Engineer: The target is an Ig-like SoxY domain-containing protein from Xylella fastidiosa. The site mixes aromatic rings and hydrophobic side chains with acidic and basic groups, so a binder has to cover the greasy parts without stranding a charge. The binder is a helical minibinder of 93 residues.

Target sequence: MSFKHEVEIDPYAEAHEPYPLILAEKVQIDCYIRLRVPRTIDVCLSSLQLTGTDTTHVAVELKKPQGNRPLTFGFVLTGKCRGNTTITAKMELTNGVVSKRTFHVVVRSCCG

Starting binder: GVKGMSREEALRYLAKNAKAAADILIRYADSMDDIKMYNKFEPIYFFLKRALEGDEYSEKELKEAIREAEKAAKKHASDPEFQRLKKAYEASQ

Structure prediction before any mutation:
């Protein structure tokens, strides 16, 4: 499969993701955050953090961005126990405002 | 009957239809608890969405996304649950 799991985040807009990320228990998927900002200078990219609301369901690991101007960040989800949860992306804008955006993750039972 | 439609316009028309098909397929996969199908068409849906919004794309990947969405929609076209979700989707447009 050549198509990527992406979550698009606009730190200036309040938008709901139309579809949650879904994975099976004990499965890892590679995902990407795509930032929708006018310029990378408007966000302190080193401030980006991903935090799971309930780590009993899913583990999340943000990969460090390469270079000074990436608009896409890799992260890894690991399915743990079945259930619904959220992940919060937190970042600082260069004007000092903290932006938080959430997206949904669903862990389902493996069928084998 | 597409006289006067450029190649780019034709691909865009097909991409719009394929995006709709992928959207319905995601809803169908969710309803059927089919994680494999869900994870196949969720990235295809977003790729088609971004392509239609003007993001850069590989034409080879665009044609692949269209083909996969059309193939799966045709495969499930006679399933009552797929028909129900397609009807609901079309009513919301």
């Amino acid at each position: 499969m050549s198509f990527k799991h992406e979550v698009e985040i606009d730190p200036y807009a309040e938008a709901h993701e139309p579809y949650p990320l879904i994975l099976a228990e004990k499965v890892q998927i590679d995902c990407y955050i795509r930032l929708r900002v006018p310029r990378t200078i408007d966000v302190c990219l080193s401030s980006l953090q991903l935090t799971g609301t309930d780590t009993t369901h899913v583990a999340v690991e943000l990969k460090k961005p390469q270079g000074n101007r990436p608009l896409t960040f890799g992260f890894v989800l690991t399915g743990k126990c079945r259930g619904n949860t959220t992940i919060t992306a937190k970042m600082e804008l260069t004007n000092g405002v903290v932006s938080k955006r959430t997206f949904h993750v669903v862990v389902r039972s493996c069928c084998g | 009957g597409v006289k006067g439609m450029s190649r780019e316009e034709a691909l865009r028309y097909l991409a719009k239809n394929a995006k709709a098909a992928a959207d319905i397929l995601i809803r169908y996969a969710d309803s059927m608890d089919d994680i494999k199908m869900y994870n196949k068409f969720e990235p295809i849906y977003f790729f088609l969405k971004r392509a239609l919004e003007g993001d850069e794309y590989s034409e080879k990947e665009l044609k692949e996304a269209i083909r996969e969405a059309e193939k799966a929609a045709k495969k499930h076209a006679s399933d009552p649950e797929f028909q129900r979700l397609k009807k609901a989707y079309e009513a919301s447009q």

Analyst: All the structures and binding effects here come from a model's predictions, and none from a laboratory measurement. Mutations are always in the binder, and each mutant is compared with the parent sequence, the best design so far.

Engineer: Phe47, in helix 2, rests against target Phe3. What does Phe47Val do?

Analyst: It is predicted to weaken binding greatly, leaving no reliable bound arrangement. Valine may be too short to reach Phe3, and its beta-branching suits a helix poorly. Phe47 stays.

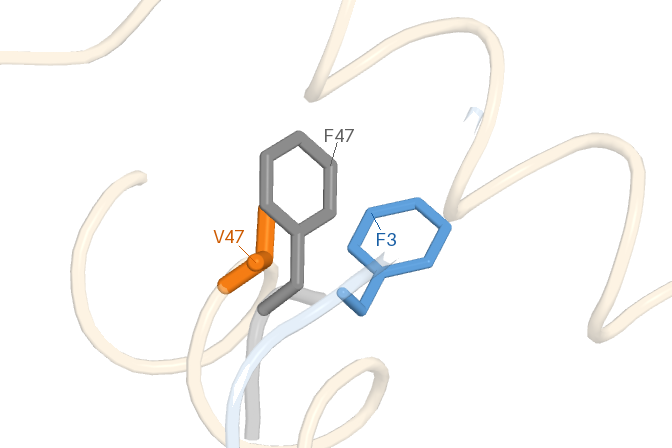
Phe47Val beside target Phe3, with the old side chain gray, the new one orange and the target blue. In every panel, a dashed line is a polar contact in that particular model; the text follows the consensus of the predictions, so the two can differ.

Engineer: Its neighbor Phe46 lies on target Pro18 and Tyr19. What about Phe46Arg?

Analyst: Predicted affinity increases, and Arg46 enters the parent sequence. The arginine lies against target Glu6 instead. No salt bridge appears, but a side chain with a polar tip may suit those acidic surroundings better than a bare ring.

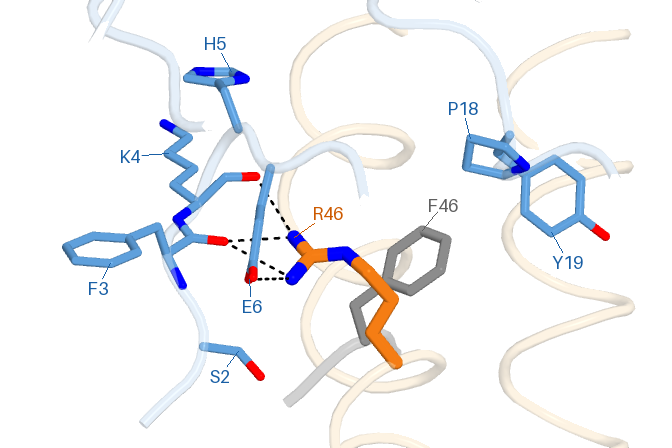
Phe46Arg with target Glu6, Pro18, Tyr19 and nearby residues.

Engineer: Take Asp33Gln, Arg50Tyr and Asp55Glu together. The loop residues Asp33 and Asp55 form salt bridges with target Arg108 and Arg34, respectively. Arg50 pairs with target Glu6 while lying against the like-charged Arg34.

Analyst: The combination is expected to hurt badly and is dropped. The binder has no dependable placement. Salt-bridging side chains are neutralized or lengthened, which could explain the loss, but their effects cannot be separated here.

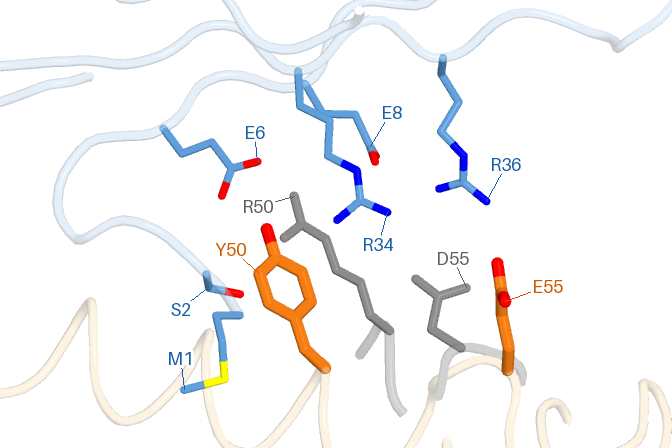
Arg50Tyr and Asp55Glu overlaid on the earlier pose, near target Glu6, Arg34 and Arg36.

Engineer: And Asp23Ser, Asp55Phe and Glu61His? Asp23 in helix 1 hydrogen-bonds to target Tyr19, Asp55 pairs with target Arg34, and Glu61 in helix 3 touches target Met1.

Analyst: Predicted affinity is far lower, so the parent sequence stands. No trustworthy complex emerges. Phenylalanine cannot replace a carboxylate's attraction to arginine, though either other mutation may contribute.

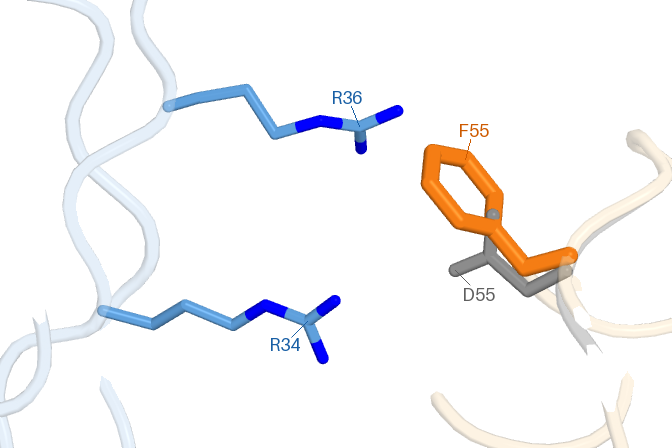
Asp55Phe overlaid on the earlier pose, beside target Arg34 and Arg36.

Engineer: What about Asp55Glu alone, at that salt bridge with target Arg34?

Analyst: It is predicted to be very harmful, with the binding geometry left uncertain. Since the charge is unchanged, the extra methylene probably misplaces the carboxylate or disturbs the binder's loop. Asp55 is kept.

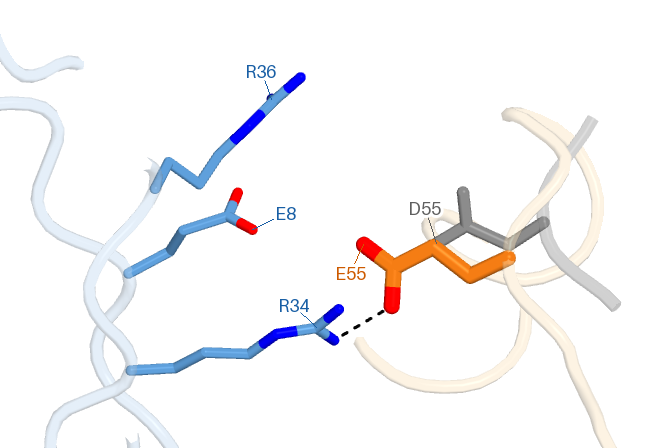
Asp55Glu with target Glu8, Arg34 and Arg36.

Engineer: Consider Asp23Lys, Pro43Ala and Arg46Tyr. The old residues contact target Tyr19, Lys4 and Glu6, in that order.

Analyst: Together they are predicted to weaken binding sharply, and the mutant is set aside. A charge reversal, a freer backbone and a new ring arrive at once, and without a credible complex none can be singled out.

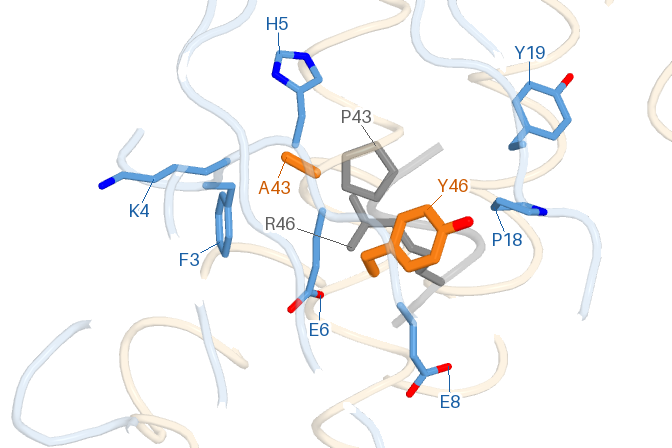
Arg46Tyr and Pro43Ala near target Lys4, Glu6 and Tyr19.

Engineer: Gln83, in helix 4, has no lasting contact with the target. How does Gln83Arg fare?

Analyst: It is predicted to be harmless but brings no gain, so Gln83 stays. Arginine finds no steady partner either, presumably because the position is away from the interface.

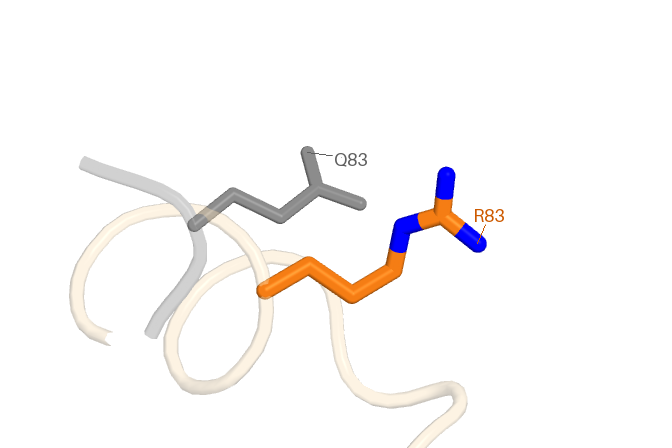
Gln83Arg, with no target residue close enough to draw.

Engineer: Now Asp30Pro, Arg50Tyr, Glu53Asp and Glu61Gln. Asp30 pairs with target Arg108 and Arg50 with target Glu6, while Glu53 grazes target Arg36 and Glu61 touches target Met1.

Analyst: Predicted affinity decreases steeply, and none is adopted. The binder cannot be placed with confidence. Proline may distort helix 1, and removing salt-bridging charges may add to the cost.

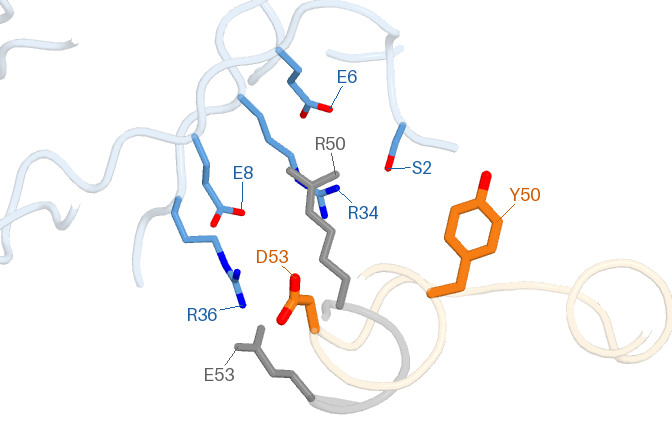
Arg50Tyr and Glu53Asp overlaid on the earlier pose, near target Glu6, Arg34 and Arg36.

Engineer: What does Arg50Lys do, where arginine bridges to target Glu6 and leans on target Arg34?

Analyst: It is expected to hurt, so arginine remains. Lysine keeps the Glu6 bridge and touches target Glu8, but loses the packing against Arg34 while staying near its charge. Arginine's flat guanidinium group may offset that repulsion through close contact in a way lysine cannot.

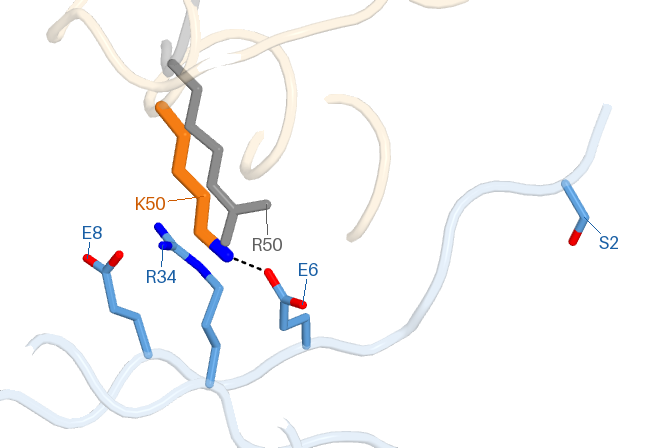
Arg50Lys among target Glu6, Glu8 and Arg34.

Engineer: And Arg50Glu, between the same target residues?

Analyst: Predicted affinity is much lower, no clear binding mode survives, and the parent sequence is unchanged. An acid might attract target Arg34, but repulsion from target Glu6 and Glu8 probably outweighs that.

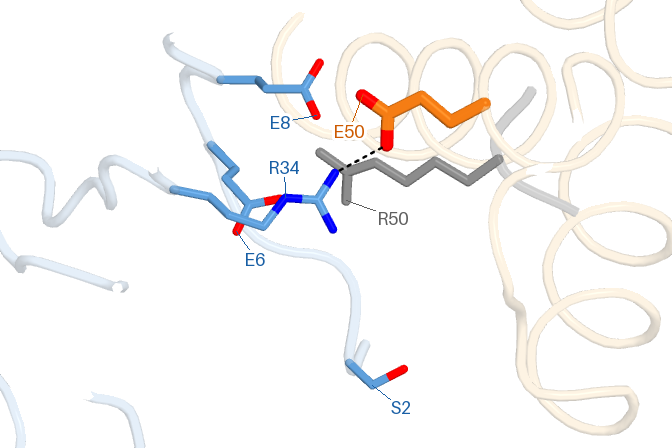
Arg50Glu among target Glu6, Glu8 and Arg34.

Engineer: Next are Asp30Ser, Ile35Val and Pro43Ala. Asp30 pairs with target Arg108, Ile35 nestles against target Ile22 and Arg108, and Pro43 meets target Lys4.

Analyst: This set is predicted to be very harmful and is discarded. Its bound structure is uncertain. It shares Pro43Ala with an earlier losing mutant, which casts suspicion on that mutation without isolating it.

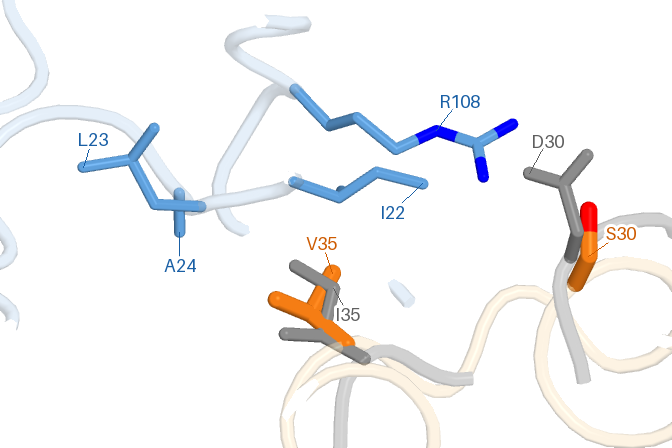
Ile35Val and Asp30Ser near target Ile22 and Arg108.

Engineer: What of Ile35Val, Phe47Tyr and Arg50Leu? Ile35 and Arg50 have the contacts just described, and Phe47 has no steady partner in this parent sequence.

Analyst: They are expected to hurt severely, and none is retained. There is no convincing complex to inspect. Leucine cannot pair with target Glu6, which fits the other results at position 50, though its share is unknown.

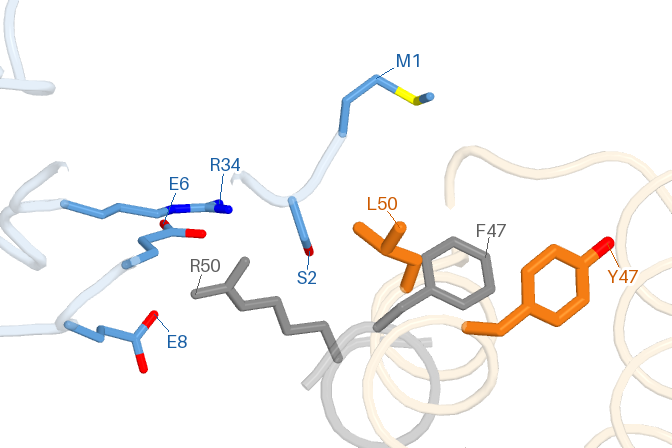
Arg50Leu and Phe47Tyr overlaid on the earlier pose, near target Met1, Glu6 and Arg34.

Engineer: Take Ile26Leu, Glu42Arg and Arg46Tyr. Ile26 sits against target Tyr19, Glu42 only brushes that ring, and Arg46 lies on target Glu6.

Analyst: The mutant is predicted to strengthen binding greatly and becomes the parent sequence. Leu26 keeps the Tyr19 contact. Arg42 hydrogen-bonds to the target backbone at Glu6, Tyr19 and Pro20, and lies along Tyr19, Pro20 and Leu21. Tyr46 hydrogen-bonds to target Glu17 and the Tyr19 backbone, packing against both residues. Binder Tyr38 also gains contact with Tyr19, and binder Asn39 a backbone hydrogen bond with target His5.

Arginine can donate hydrogen bonds to backbone carbonyls, which glutamate cannot, and tyrosine offers a ring with a polar tip. Both are plausible contributors, but the credit belongs to the set.

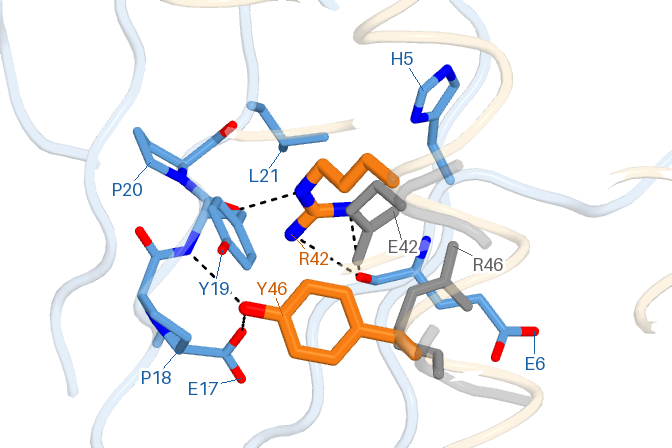
Glu42Arg and Arg46Tyr with target Glu6, Glu17, Tyr19, Pro20 and Leu21.

Engineer: Then Asp23His, Asp30Phe, Glu64Tyr and His76Tyr? Asp23 hydrogen-bonds to target Tyr19, Asp30 pairs with target Arg108, Glu64 touches target Met1 and Phe3, and His76 has no steady target contact.

Analyst: Predicted affinity is higher, and all four are carried forward. His23 still hydrogen-bonds to Tyr19, though the backbone bond goes. Phe30 gives up the salt bridge and settles on target Ile22, Tyr64 covers Met1 and Phe3, and Tyr76 stays off the interface. Binder Arg42 gains a hydrogen bond to target His5 and loses the one to Pro20, and the recent Tyr38 and Asn39 gains disappear. Better cover of hydrophobic surface may explain the net benefit, but no mutation is isolated.

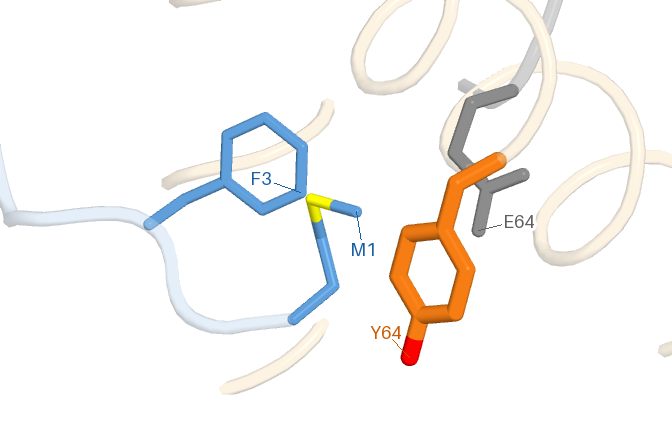
Glu64Tyr beside target Met1 and Phe3.

Engineer: How about Asp33Thr, Ile44Met and Ala65Leu? Asp33 bridges to target Arg108, Ile44 rests on target Phe3, and Ala65 just reaches that ring.

Analyst: Predicted affinity decreases sharply, so the parent sequence holds. Met44 and Leu65 both contact Phe3, but Thr33 loses hold of the target. Binder Arg27 and Arg42 lose hydrogen bonds to target Tyr19 and His5. Target Glu8 gains a bridge to binder Lys49 but also comes near the like-charged binder Glu53. Losing the Arg108 bridge may be costly with Asp30 already gone, or extra bulk around Phe3 may shift the binder.

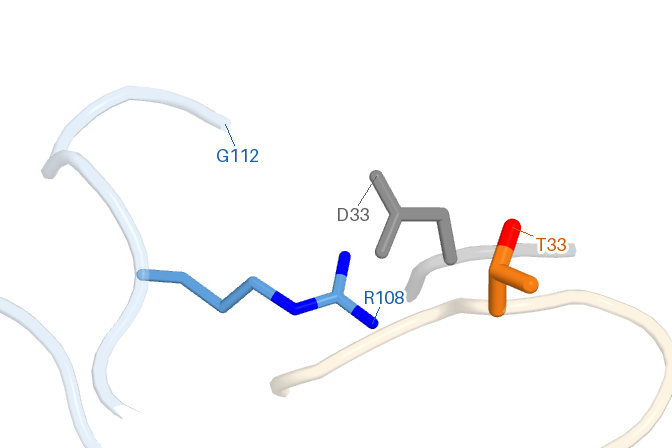
Asp33Thr with target Arg108 and Gly112.

Engineer: Ile35 touches target Ile22 and Arg108. What happens with Ile35Ala?

Analyst: Predicted affinity is about the same, and Ile35 stays. Alanine only skims Ile22, which suggests that the larger side chain's packing adds little in this parent sequence.

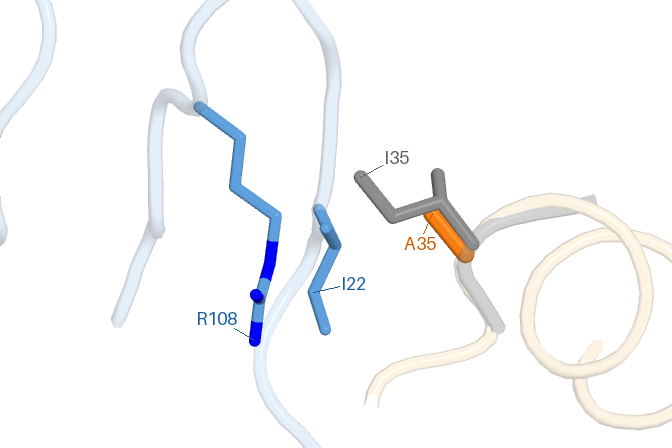
Ile35Ala with target Ile22 and Arg108.

Engineer: Consider Leu26Phe, Phe30Leu, Phe47Leu and Glu56Arg. The first three positions contact target Tyr19, Ile22 and Phe3, respectively, and Glu56 grazes target Arg69.

Analyst: The set is predicted to be harmless, with no clear gain, and is not adopted. Phe26 and Leu47 keep their partners, Leu30 hardly reaches Ile22, and Arg56 has no steady contact. Binder Tyr64 gains a hydrogen bond to the target Met1 backbone, while Arg27 and Arg42 lose theirs to target Tyr19 and His5. The packing positions seem to accept other sizeable hydrophobic residues, although opposing effects could cancel.

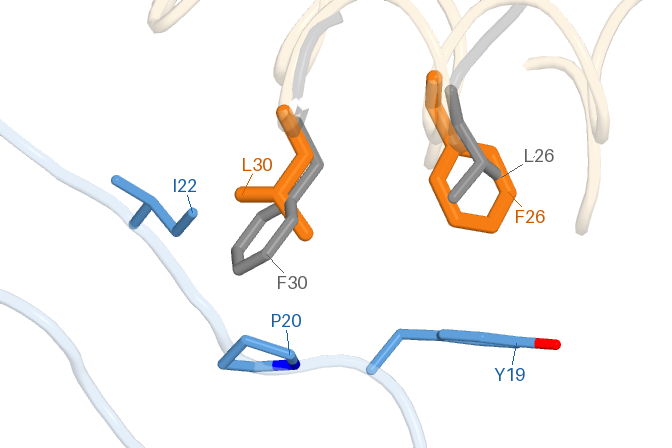
Phe30Leu and Leu26Phe near target Tyr19, Pro20 and Ile22.

Engineer: Glu61 now lies against target Met1 and Phe3. What does Glu61Gln do?

Analyst: Predicted affinity is essentially unchanged, so Glu61 remains. Glutamine keeps those contacts and hydrogen-bonds to the target Ser2 backbone, while binder Ala65 meets Phe3. The charge here appears to matter little.

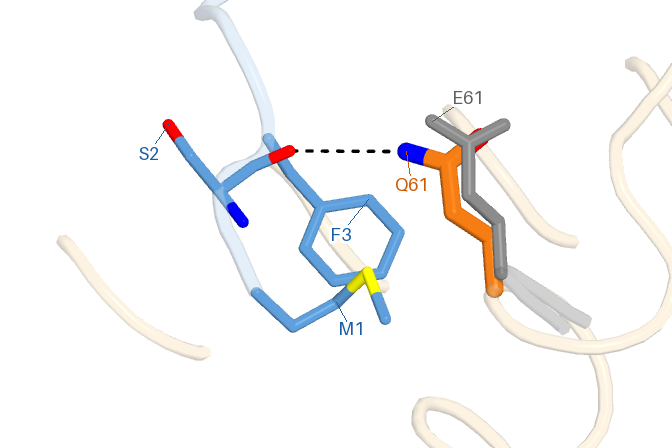
Glu61Gln with target Met1, Ser2 and Phe3.

Engineer: And Ile35Gln, Asn39Leu and Pro43Trp? Ile35 contacts target Ile22 and Arg108, Asn39 touches target His5 and hydrogen-bonds to the Ile22 backbone, and Pro43 fits against target Phe3, Lys4 and His5.

Analyst: They are predicted to weaken binding greatly and are dropped. Gln35 touches target Ile22 and Leu23 and bonds to the target Ala24 backbone. Leu39 meets target His5 and Leu21 but loses the hydrogen bond, and Trp43 retains only Phe3. Binder Arg42 also loses His5, although Asp55 gains a bridge to target Arg36. Tryptophan may be too bulky for this close approach, and leucine may leave a backbone group unsatisfied.

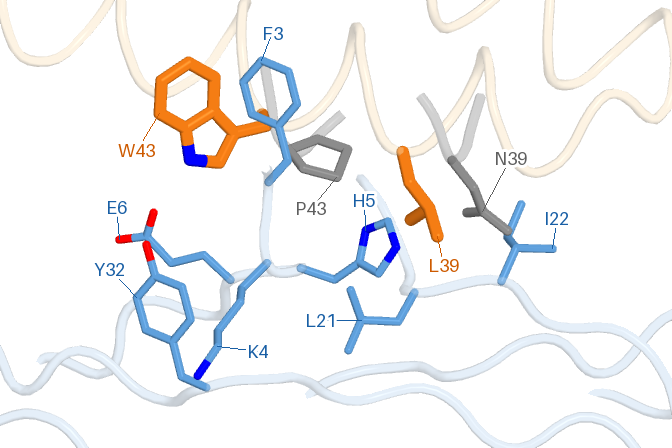
Pro43Trp and Asn39Leu near target Phe3, Lys4, His5, Leu21 and Ile22.

Engineer: Which design comes out best overall?

Analyst: The one carrying Asp23His, Ile26Leu, Asp30Phe, Glu42Arg, Phe46Tyr, Glu64Tyr and His76Tyr. Its predicted affinity is far higher than the starting binder's, and its interface is modelled with confidence.

Final sequence: GVKGMSREEALRYLAKNAKAAAHILLRYAFSMDDIKMYNKFRPIYYFLKRALEGDEYSEKELKYAIREAEKAAKKYASDPEFQRLKKAYEASQ

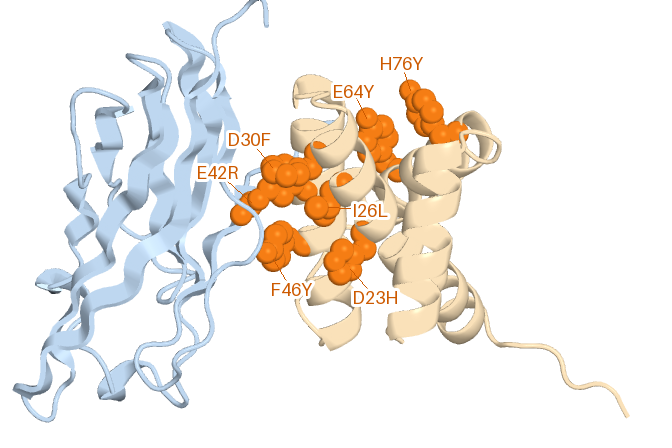
The final complex, with the target pale blue, the binder pale orange and side chains that differ from the start as orange spheres.

Engineer: So what does this target want from a binder?

Analyst: The predictions favor hydrogen-bond donors along helix 2: Arg42 for the target backbone, His5 and Glu17, Tyr46 for Glu17, and Tyr38 and Asn39 for the backbone at Pro20 and Ile22. Around them, they favor cover for target Tyr19 from His23 and Leu26, for target Ile22 from Phe30, and for target Phe3 from Ile44, Phe47 and Tyr64. Much of that evidence comes from grouped mutations.

Single mutations support arginine at binder position 50, facing target Glu6, and aspartate at 55, facing target Arg34. Even substitutes of the same charge are expected to hurt there, as is valine at 47. Less directly, the predictions favor keeping Asp33 opposite target Arg108 and compact Pro43 against target Phe3, Lys4 and His5, while positions 35, 61 and 83 show some tolerance. They argue against altering the length or charge of residues 50 and 55, and probably against adding bulk where helix 2 already fits closely.